The target is acylphosphatase from Enterococcus: MSQAVVKYRMNVAGVVQGVGFRYMTKILADELGINGTVKNEMDGSVTIEAVGNYQDMSLFIERVKASPAPYGRVDKFQIEKDTTIPDYTKFKVTY

The starting antibody Fv, numbered sequentially along each chain (H: marks heavy, L: light, and target residues have no prefix), is: VH: EVQLVESGGNLVQPGGSLRLSCEVSGFTYSNSPSSWVRQAPGQGLEWLSIIINPSDIYYAESVKDRFTISRPDSKNTLYLQMNSLRAEDTGTYFCARLETGPDYMMFVWGQGTTVTVSS VL: DIQMTQSPSSLSASVGDRVTITCQASQDVKFFLNWYQQKPGKAPKLLIYGAKNLATGVSSKFSGSGSGTHFTLTISSLQPEDIATYYCQQYNSPKWSFGGGTKVEIK

Co-folded model of the target and the binder:
């Protein structure tokens, strides 16, 4: 039984660039069936757009907050529901 | 393509000092985590030290206070300064690098340099 | 510190056999587990990174599975060129640690 699809925009700050954070976020999203994008921002943060089932999304968010990269550290985490996020069919690192 | 070449291995007496170098080329990110690993003859792999960034450096207990890892501002060379060498420090020393980018992750190893500590 | 326990320490199998090597971590290492092949006098060669991802240029006869504390390397059909020692390595902690190795031979 599928759960309702939810759409979130996340922004993470801390030690999140140059540590494989975007790549490991993609690996995590693929494992959990989450679609969307991840990109570095000019201010040193990372923005994630995520689309998926509520249950899978809850686990994805938890693991992103704990850093999917072994030497990354999330110091600040912001999240908002955003229905304007496209219905992505895969998860991509973008620039 | 990222490539690593170790040098500086030599024969030294117990109590002596030696500095190993690892020359890195072809990298995309200058601050990738970089590590030293050794292997005594006929034995397994033993992690020694890693530098994640200048303020984030770790050592194995077996070499803490005797070995110092460094990576000067140039970022092309990783060093291991080895002091107070002992016979049990004999082995092949490898540098290894966790090269990460926006859409890849690679573990890159050099071919090793041999250190012999013997009187 | 995270201790890696690898088993068996050695094995001998026939050409064509399916070979399984296991690695146990003393703490959760998530997916941050590598497998290496090493032949005498050579540097370790990365086979699998992130528990299950095949390294570039590595034969698909190698596969990895597991997460958390229990991991498996499988060689689908053992051949003479696979005679080597195999190591697991966790990198969840910056203080890397390796399994004790598994020496694989053909009988």
């Amino acid at each position: 039984m599928s759960q309702a699809v939810v759409k979130y925009r996340m922004n993470v700050a801390g030690v999140v660039q140059g540590v494989g954070f975007r790549y490991m976020t993609k690996i995590l999203a693929d494992e959990l069936g989450i679609n969307g994008t991840v990109k570095n921002e000019m201010d040193g943060s990372v923005t994630i757009e995520a689309v998926g089932n509520y249950q899978d999304m809850s686990l994805f968010i938890e693991r992103v907050k704990a850093s999917p990269a072994p030497y990354g550290r999330v110091d600040k985490f912001q999240i908002e529901k955003d229905t304007t996020i496209p219905d992505y069919t895969k998860f991509k690192v973008t620039y | 393509e990222v490539q690593l070449v170790e040098s500086g291995g030599n024969l030294v007496q117990p109590g002596g000092s030696l500095r190993l170098s690892c020359e890195v080329s072809g990298f995309t990110y200058s601050n990738s985590p970089s590590s030293w690993v050794r292997q005594a003859p006929g034995q397994g792999l033993e992690w020694l030290s890693i530098i994640i960034n200048p303020s984030d450096i770790y050592y194995a207990e077996s070499v803490k206070d005797r070995f110092t890892i460094s990576r000067p501002d140039s970022k092309n060379t990783l060093y291991l300064q080895m002091n107070s060498l002992r016979a049990e420090d004999t082995g092949t020393y490898f540098c290894a690098r966790l090269e990460t980018g926006p859409d890849y992750m690679m573990f890159v190893w050099g071919q090793g340099t041999t250190v012999t500590v013997s009187s | 510190d995270i201790q890696m326990t690898q088993s068996p320490s050695s094995l001998s199998a026939s050409v064509g056999d399916r070979v399984t090597i296991t690695c146990q971590a003393s703490q959760d290492v998530k997916f941050f587990l590598n497998w290496y092949q090493q032949k005498p006098g050579k540097a370790p060669k990365l086979l699998i990174y992130g528990a299950k991802n095949l390294a570039t240029g590595v034969s698909s006869k190698f596969s990895g599975s597991g997460s958390g504390t229990h991991f498996t390397l499988t060689i689908s059909s053992l051949q003479p060129e696979d005679i080597a020692t195999y190591y697991c390595q966790q990198y969840n902690s910056p203080k890397w640690s390796f399994g004790g190795g598994t020496k694989v031979e053909i009988k």

Every structure and binding outcome here is a computed prediction, and none comes from an assay.

## Design 1

The verdict on H:Ile50→Val is a predicted loss of affinity. The isoleucine, in CDR-H2, only grazes Tyr71, and valine makes no lasting contact. L:Trp96 gains packing on Tyr71, but the backbone of L:Tyr91 loses its hydrogen bond to that residue, and L:Phe32 leaves Ala69. The cost may therefore be indirect. The starting design remains the incumbent, the best so far.

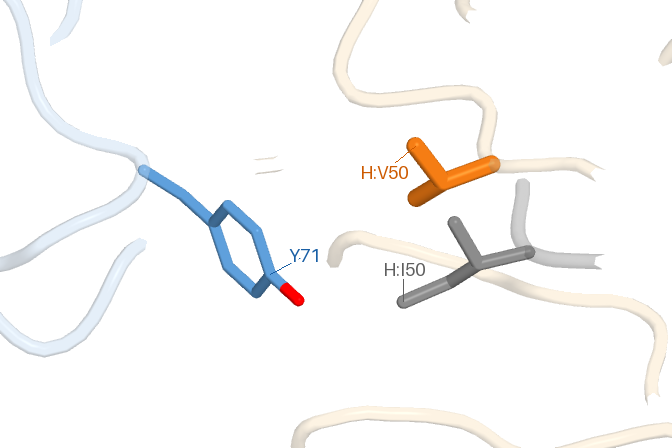
H:Ile50→Val beside Tyr71, with the old side chain gray, the new one orange and the target blue. These views use one predicted model apiece and draw its polar contacts as dashes; the discussion ignores those that don't recur across predictions.

## Design 2

With H:Tyr104→Thr and H:Met105→Tyr in CDR-H3, the binder is expected to bind more tightly. Either residue at H:104 merely brushes Tyr23. H:Tyr105 keeps the methionine's packing on Tyr23 and Met24 and adds Gly20, where the absence of a side chain can let a flat ring lie close. H:Thr100 gains a hydrogen bond to the Gly18 backbone, while L:Tyr49 loses one to Tyr23 and L:Lys52 loses its salt bridge to Glu31. Neither swap is tested alone, and both are carried forward.

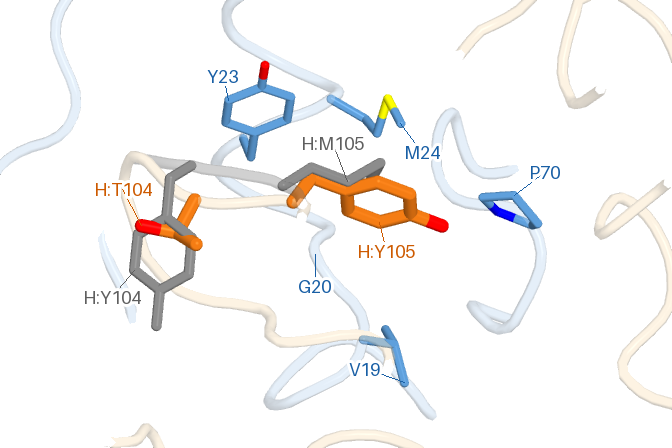
H:Tyr104→Thr and H:Met105→Tyr with Val19, Gly20, Tyr23, Met24 and Pro70.

## Design 3

Consider L:Tyr91→Leu in CDR-L3. Relative to the incumbent, predicted affinity is raised. Both residues hydrogen-bond to Tyr71 through their backbone, so the local contact does not explain the gain. Farther off, H:Tyr29 in CDR-H1 now packs on Gly18 and hydrogen-bonds to Arg22 and Asn40, which may outweigh the contacts that H:Leu98 and H:Thr100 give up. The leucine is kept.

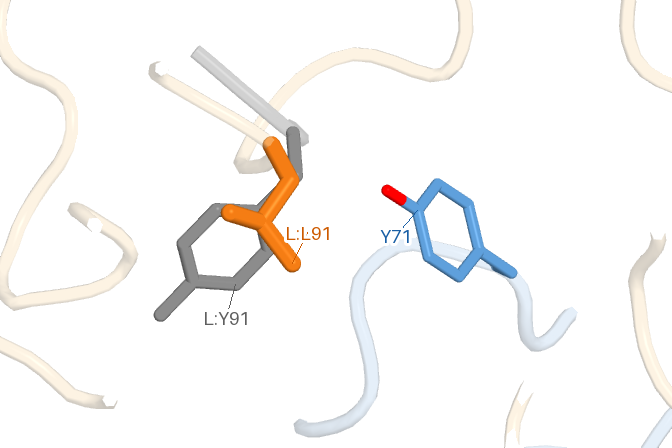
L:Tyr91→Leu next to Tyr71.

## Design 4

Here H:Ile50→Tyr and L:Asn92→Val are examined. Modelled binding is greatly diminished. The CDR-L3 residue skims Pro70 before and after. The new tyrosine presses on Tyr71, but H:Ile52 loses its own contact there, and L:Phe31 parts from Met24 and Ile27. Crowding around Tyr71 is plausible, although the valine may share the blame. Both swaps are dropped.

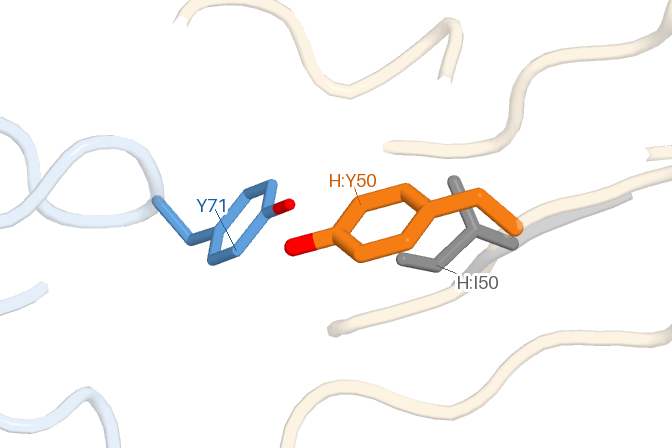
H:Ile50→Tyr next to Tyr71.

## Design 5

For H:Tyr105→Pro, the direction of predicted binding is steeply downward. Proline reaches Tyr23 but neither Gly20 nor Met24, and H:Tyr29 lets go of Gly18, Arg22 and Asn40. Besides covering less surface, proline restricts the backbone and may reshape the loop. The tyrosine stays.

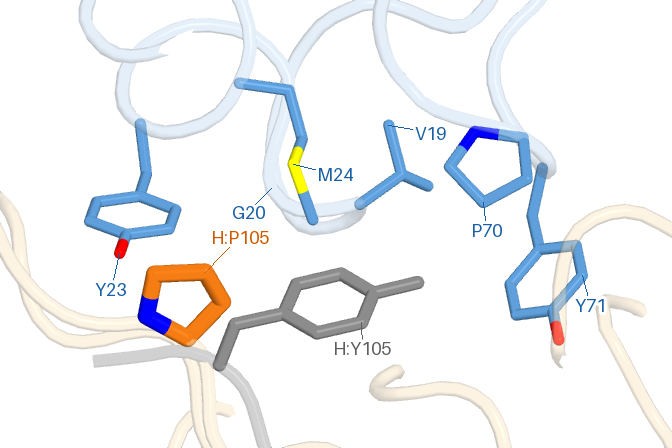
H:Tyr105→Pro among target residues including Gly20, Tyr23 and Met24.

## Design 6

The verdict on H:Pro33→Ala with H:Tyr105→Phe is a large predicted loss. In CDR-H1, alanine retains the proline's contact with Tyr71 but misses Val19. Phenylalanine holds Tyr23 and Met24 while trading Gly20 for Pro70. The binder shifts on the target, and H:Tyr29 loses its hydrogen bonds. The missing hydroxyl, the missing proline ring or both could be responsible, and neither swap is kept.

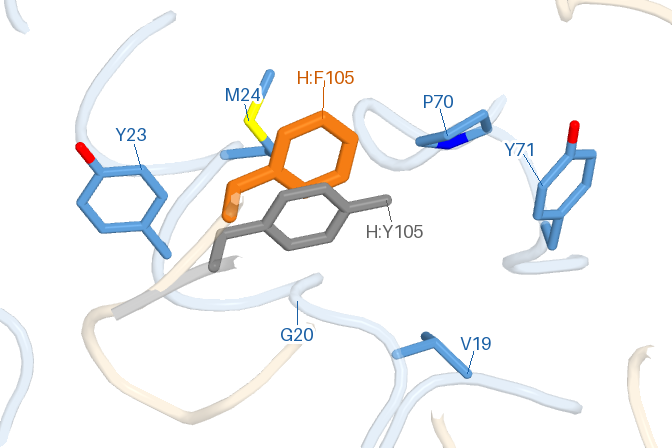
H:Tyr105→Phe near Gly20, Tyr23, Met24 and Pro70.

## Design 7

With H:Leu98→Phe in CDR-H3, the binder is expected to bind far less tightly. Leucine rests on Val19, whereas phenylalanine meets Tyr71. The Fv settles differently, gaining light-chain contacts with Arg63, Pro68 and Ala69 but pulling H:Tyr29 from its partners. The larger ring probably does not fit the earlier arrangement, so leucine remains.

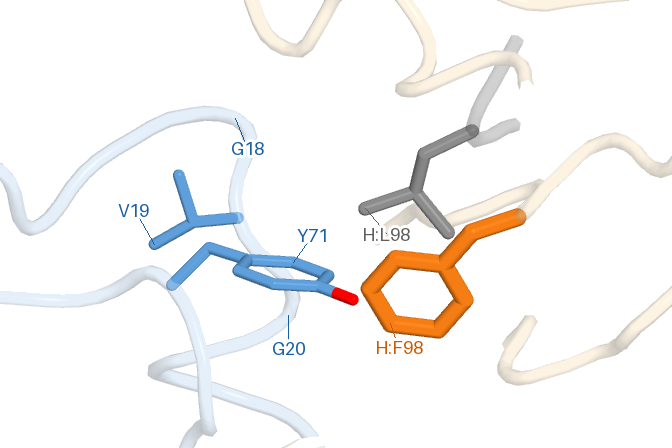
H:Leu98→Phe with Gly18, Val19, Gly20 and Tyr71.

## Design 8

Consider H:Tyr105→Met with H:Phe107→Val, both in CDR-H3. Computed affinity is lower than the incumbent's. Methionine covers Tyr23, Met24 and Pro70 but not Gly20, and the short valine loses the phenylalanine's packing on Tyr71. H:Tyr29 again loses its hydrogen bonds. Either missing ring could account for the decline, and the pair is discarded.

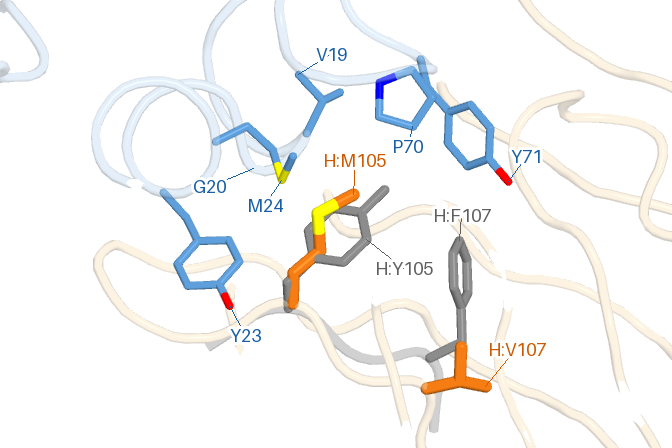
H:Tyr105→Met and H:Phe107→Val near Gly20, Tyr23, Met24, Pro70 and Tyr71.

## Design 9

Here H:Ser55→Asn is examined. Predicted binding is essentially unaffected. Neither side chain at this CDR-H2 position holds a contact with the target, so exchanging one small polar group for another presumably matters little. The incumbent keeps its serine.

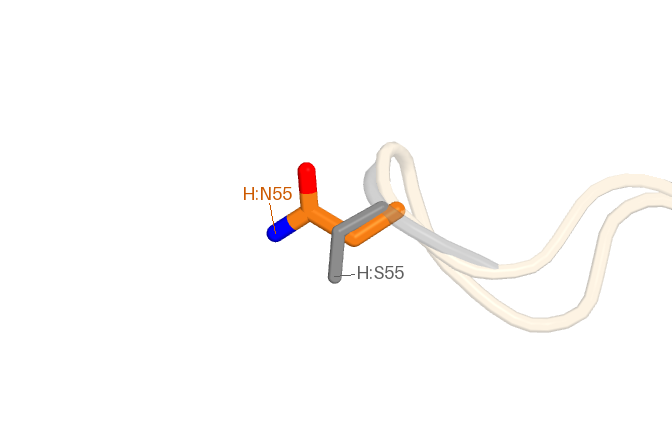
H:Ser55→Asn, with no target residue near enough to draw.

## Design 10

For H:Ile50→Leu with H:Tyr105→Asp, modelled binding moves sharply downward. Leucine packs on Tyr71, which isoleucine only grazes. Aspartate keeps Tyr23 and forms a salt bridge with Arg22, but abandons Gly20 and Met24. The binder moves, breaking the salt bridge from H:Asp56 to Arg73 and lifting H:Thr100 off Gly18 and Gly20. The new contacts apparently cannot repay these losses, and the incumbent stands.

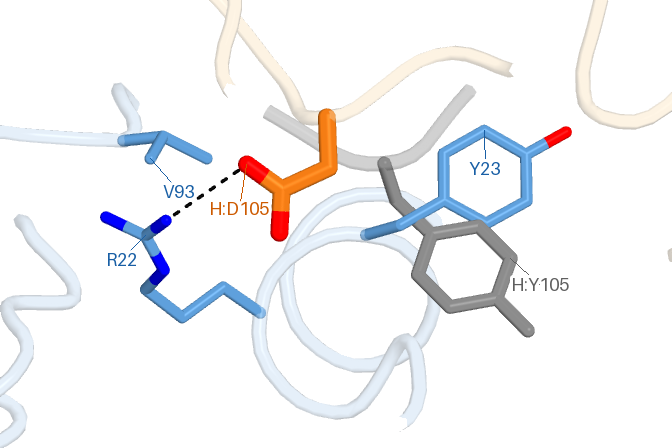
H:Tyr105→Asp with Arg22, Tyr23 and Val93, the old binder overlaid on the new pose.

## Design 11

The verdict on H:Asp103→Gln with H:Tyr105→Ile is a heavy predicted loss. In CDR-H3, H:103 stays marginal, brushing Tyr23 and now Tyr95. Isoleucine packs on Tyr23 and Met24 without reaching Gly20. As the binder repositions, the links from H:Tyr29 to Arg22 and from H:Asp56 to Arg73 break. This resembles other replacements of H:Tyr105, though the two swaps cannot be separated. Neither is adopted.

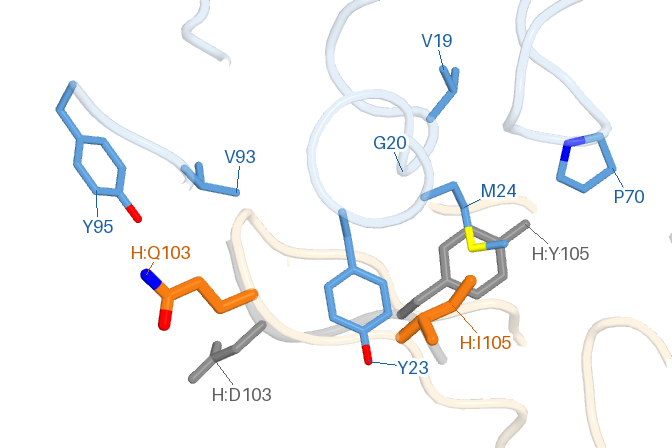
H:Asp103→Gln and H:Tyr105→Ile near Gly20, Tyr23, Met24 and Tyr95.

## Design 12

With H:Gly101→Asp and H:Pro102→Ala in CDR-H3, the binder is expected to bind more tightly. Glycine scarcely reaches Arg22 and Tyr23, whereas aspartate forms a salt bridge with Arg22 and a hydrogen bond with Tyr95. Alanine keeps the proline's packing on Val93 but releases Tyr95, and H:Ile50 now rests on Tyr71. A carboxylate suits the neighboring positive charge and hydroxyl, and removing proline may help the loop place it. The swaps enter the incumbent together.

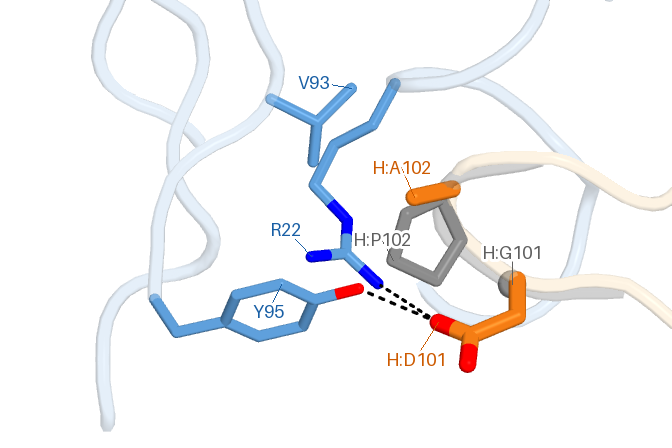
H:Gly101→Asp and H:Pro102→Ala with Arg22, Val93 and Tyr95.

## Design 13

Consider H:Pro33→Asn. Predicted affinity falls far below the incumbent's. Like alanine in Design 6, asparagine keeps Tyr71 and loses Val19, while the binder shifts and H:Tyr29 leaves its partners. A restored salt bridge from L:Lys52 to Glu31 does not compensate. The rigid, nonpolar proline may both cover Val19 and brace CDR-H1, and it is retained.

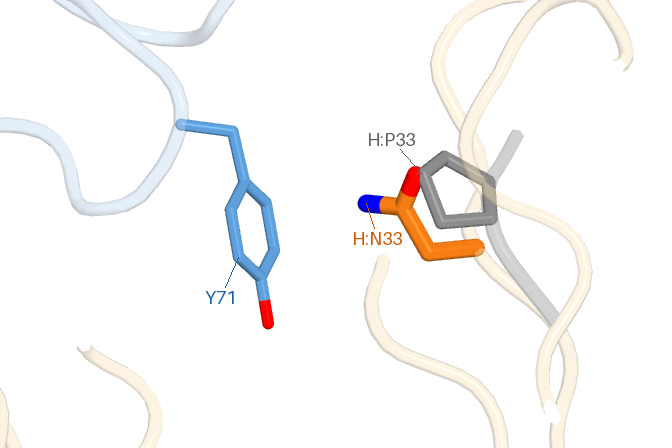
H:Pro33→Asn beside Tyr71, the old binder overlaid on the new pose.

## Design 14

Here H:Ile50→Ser and L:Phe31→Tyr are examined. Computed binding is about the same. Serine gives up the packing on Tyr71, and the tyrosine in CDR-L1 gives up that on Met24 and Ile27. The contacts do not explain why this costs so little. The incumbent is unchanged.

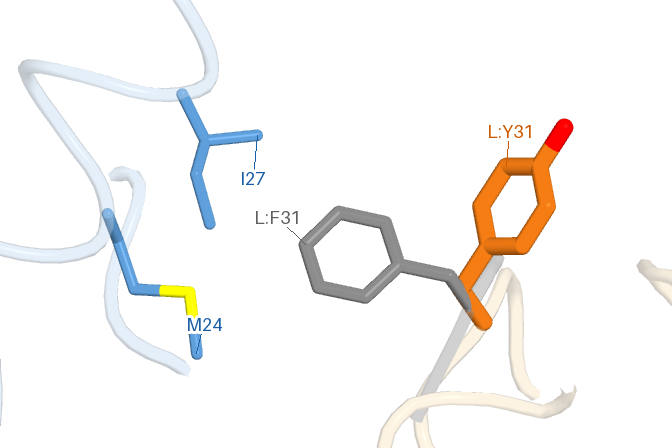
L:Phe31→Tyr with Met24 and Ile27.

## Design 15

For H:Tyr105→Leu, the direction of predicted binding is strongly downward. Leucine preserves the contacts with Tyr23 and Met24, but both this position and H:Thr100 lose Gly20. H:Ile50 also slips off Tyr71. This single swap suggests that hydrophobicity is insufficient without the shape and reach of tyrosine, which stays.

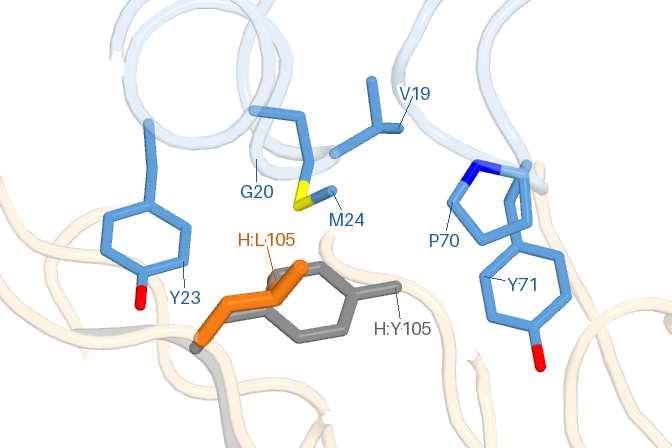
H:Tyr105→Leu among target residues including Gly20, Tyr23 and Met24.

## Design 16

The verdict on H:Thr100→Ser in CDR-H3 is a predicted loss. Threonine lies against Gly18 and Gly20, while serine holds no steady contact. H:Asp101 moves onto those glycines, and H:Ala102 leaves Val93. The threonine's methyl group probably fills a shallow space and helps position the loop, so the incumbent keeps it.

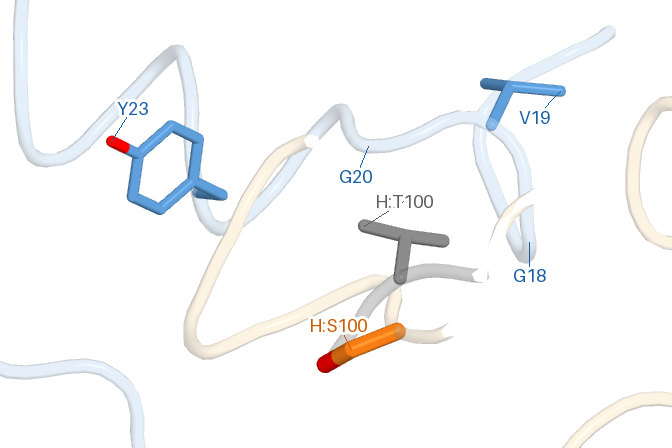
H:Thr100→Ser with Gly18, Val19, Gly20 and Tyr23.

## Design 17

With H:Ile50→Trp, the binder is expected to bind much less tightly. Tryptophan packs on Tyr71 as isoleucine does, but the surrounding contacts change. L:Leu91 and L:Trp96 gain packing there, while L:Pro94 loses it and the backbone hydrogen bond from L:Leu91 breaks. As in Design 4, a bulky ring seems to crowd the site. The swap is rejected.

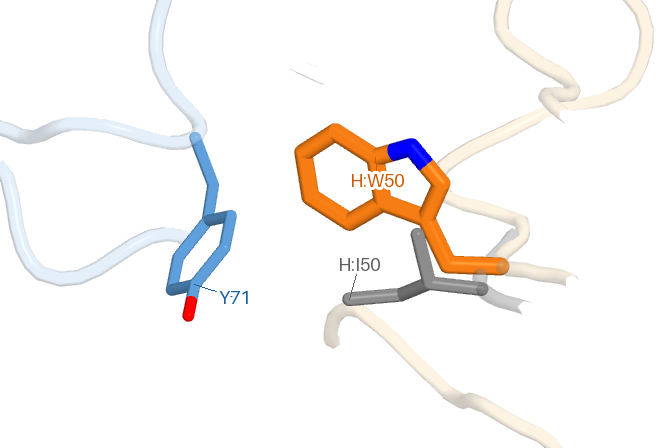
H:Ile50→Trp next to Tyr71.

## Design 18

Consider H:Asp101→Glu with L:Pro94→Ala. Relative to the incumbent, modelled affinity is lowered. Glutamate keeps the salt bridge to Arg22 but loses the hydrogen bond to Tyr95, perhaps because it is longer. Alanine still touches Tyr71, though it may loosen CDR-L3. Either could contribute, and neither is carried forward.

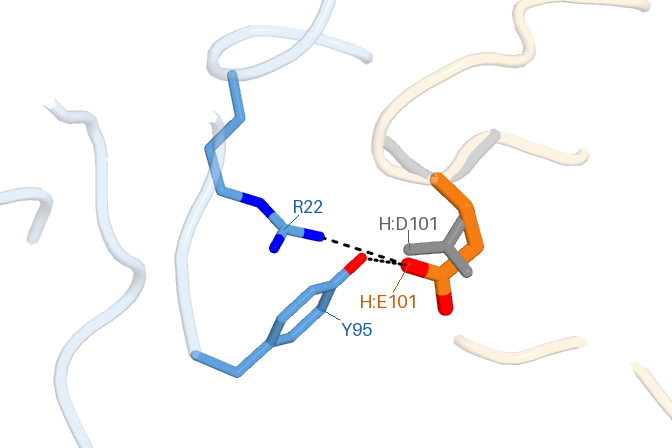
H:Asp101→Glu with Arg22 and Tyr95.

## What the target favors

Design 12 is the best overall, with predicted binding far better than the starting design's. It carries H:Gly101→Asp, H:Pro102→Ala, H:Tyr104→Thr, H:Met105→Tyr and L:Tyr91→Leu.

Its sequence is: VH: EVQLVESGGNLVQPGGSLRLSCEVSGFTYSNSPSSWVRQAPGQGLEWLSIIINPSDIYYAESVKDRFTISRPDSKNTLYLQMNSLRAEDTGTYFCARLETDADTYMFVWGQGTTVTVSS VL: DIQMTQSPSSLSASVGDRVTITCQASQDVKFFLNWYQQKPGKAPKLLIYGAKNLATGVSSKFSGSGSGTHFTLTISSLQPEDIATYYCQQLNSPKWSFGGGTKVEIK

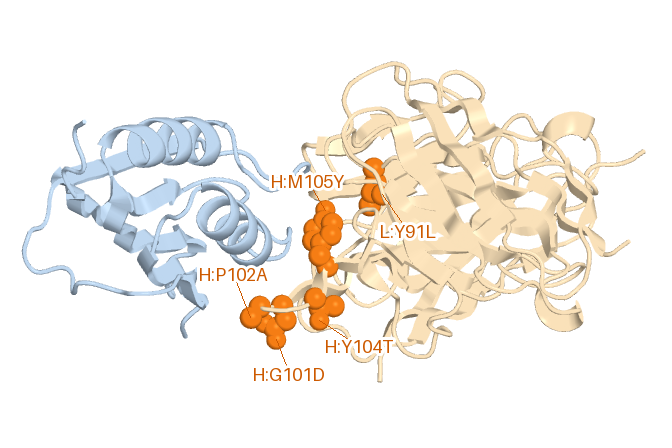
The final complex, with the target pale blue, the binder pale orange and side chains that differ from the start as orange spheres.

The predictions favor close coverage of the target from Gly18 to Met24. That calls for tyrosine at H:105, the only residue tried there that reaches Gly20, threonine at H:100 against the glycines, and nonpolar H:Pro33 and H:Leu98 on Val19. Polar contacts border this patch. Aspartate at H:101, alongside alanine at H:102, engages Arg22 and Tyr95, and H:Asp56 pairs with Arg73. H:Tyr29 hydrogen-bonds to Arg22 and Asn40, an arrangement that appears with leucine at L:91.

Tyr71 is best served by a snug, mostly nonpolar enclosure of H:Pro33, H:Ile50, H:Ile52, H:Phe107 and L:Pro94, with hydrogen bonds from L:Trp96 and the L:Leu91 backbone. The predictions disfavor large aromatic rings at H:50 or H:98, trimming H:Thr100, and replacing H:Pro33 or H:Tyr105. They also disfavor new contacts that come at the price of shifting the binder or dislodging H:Tyr29.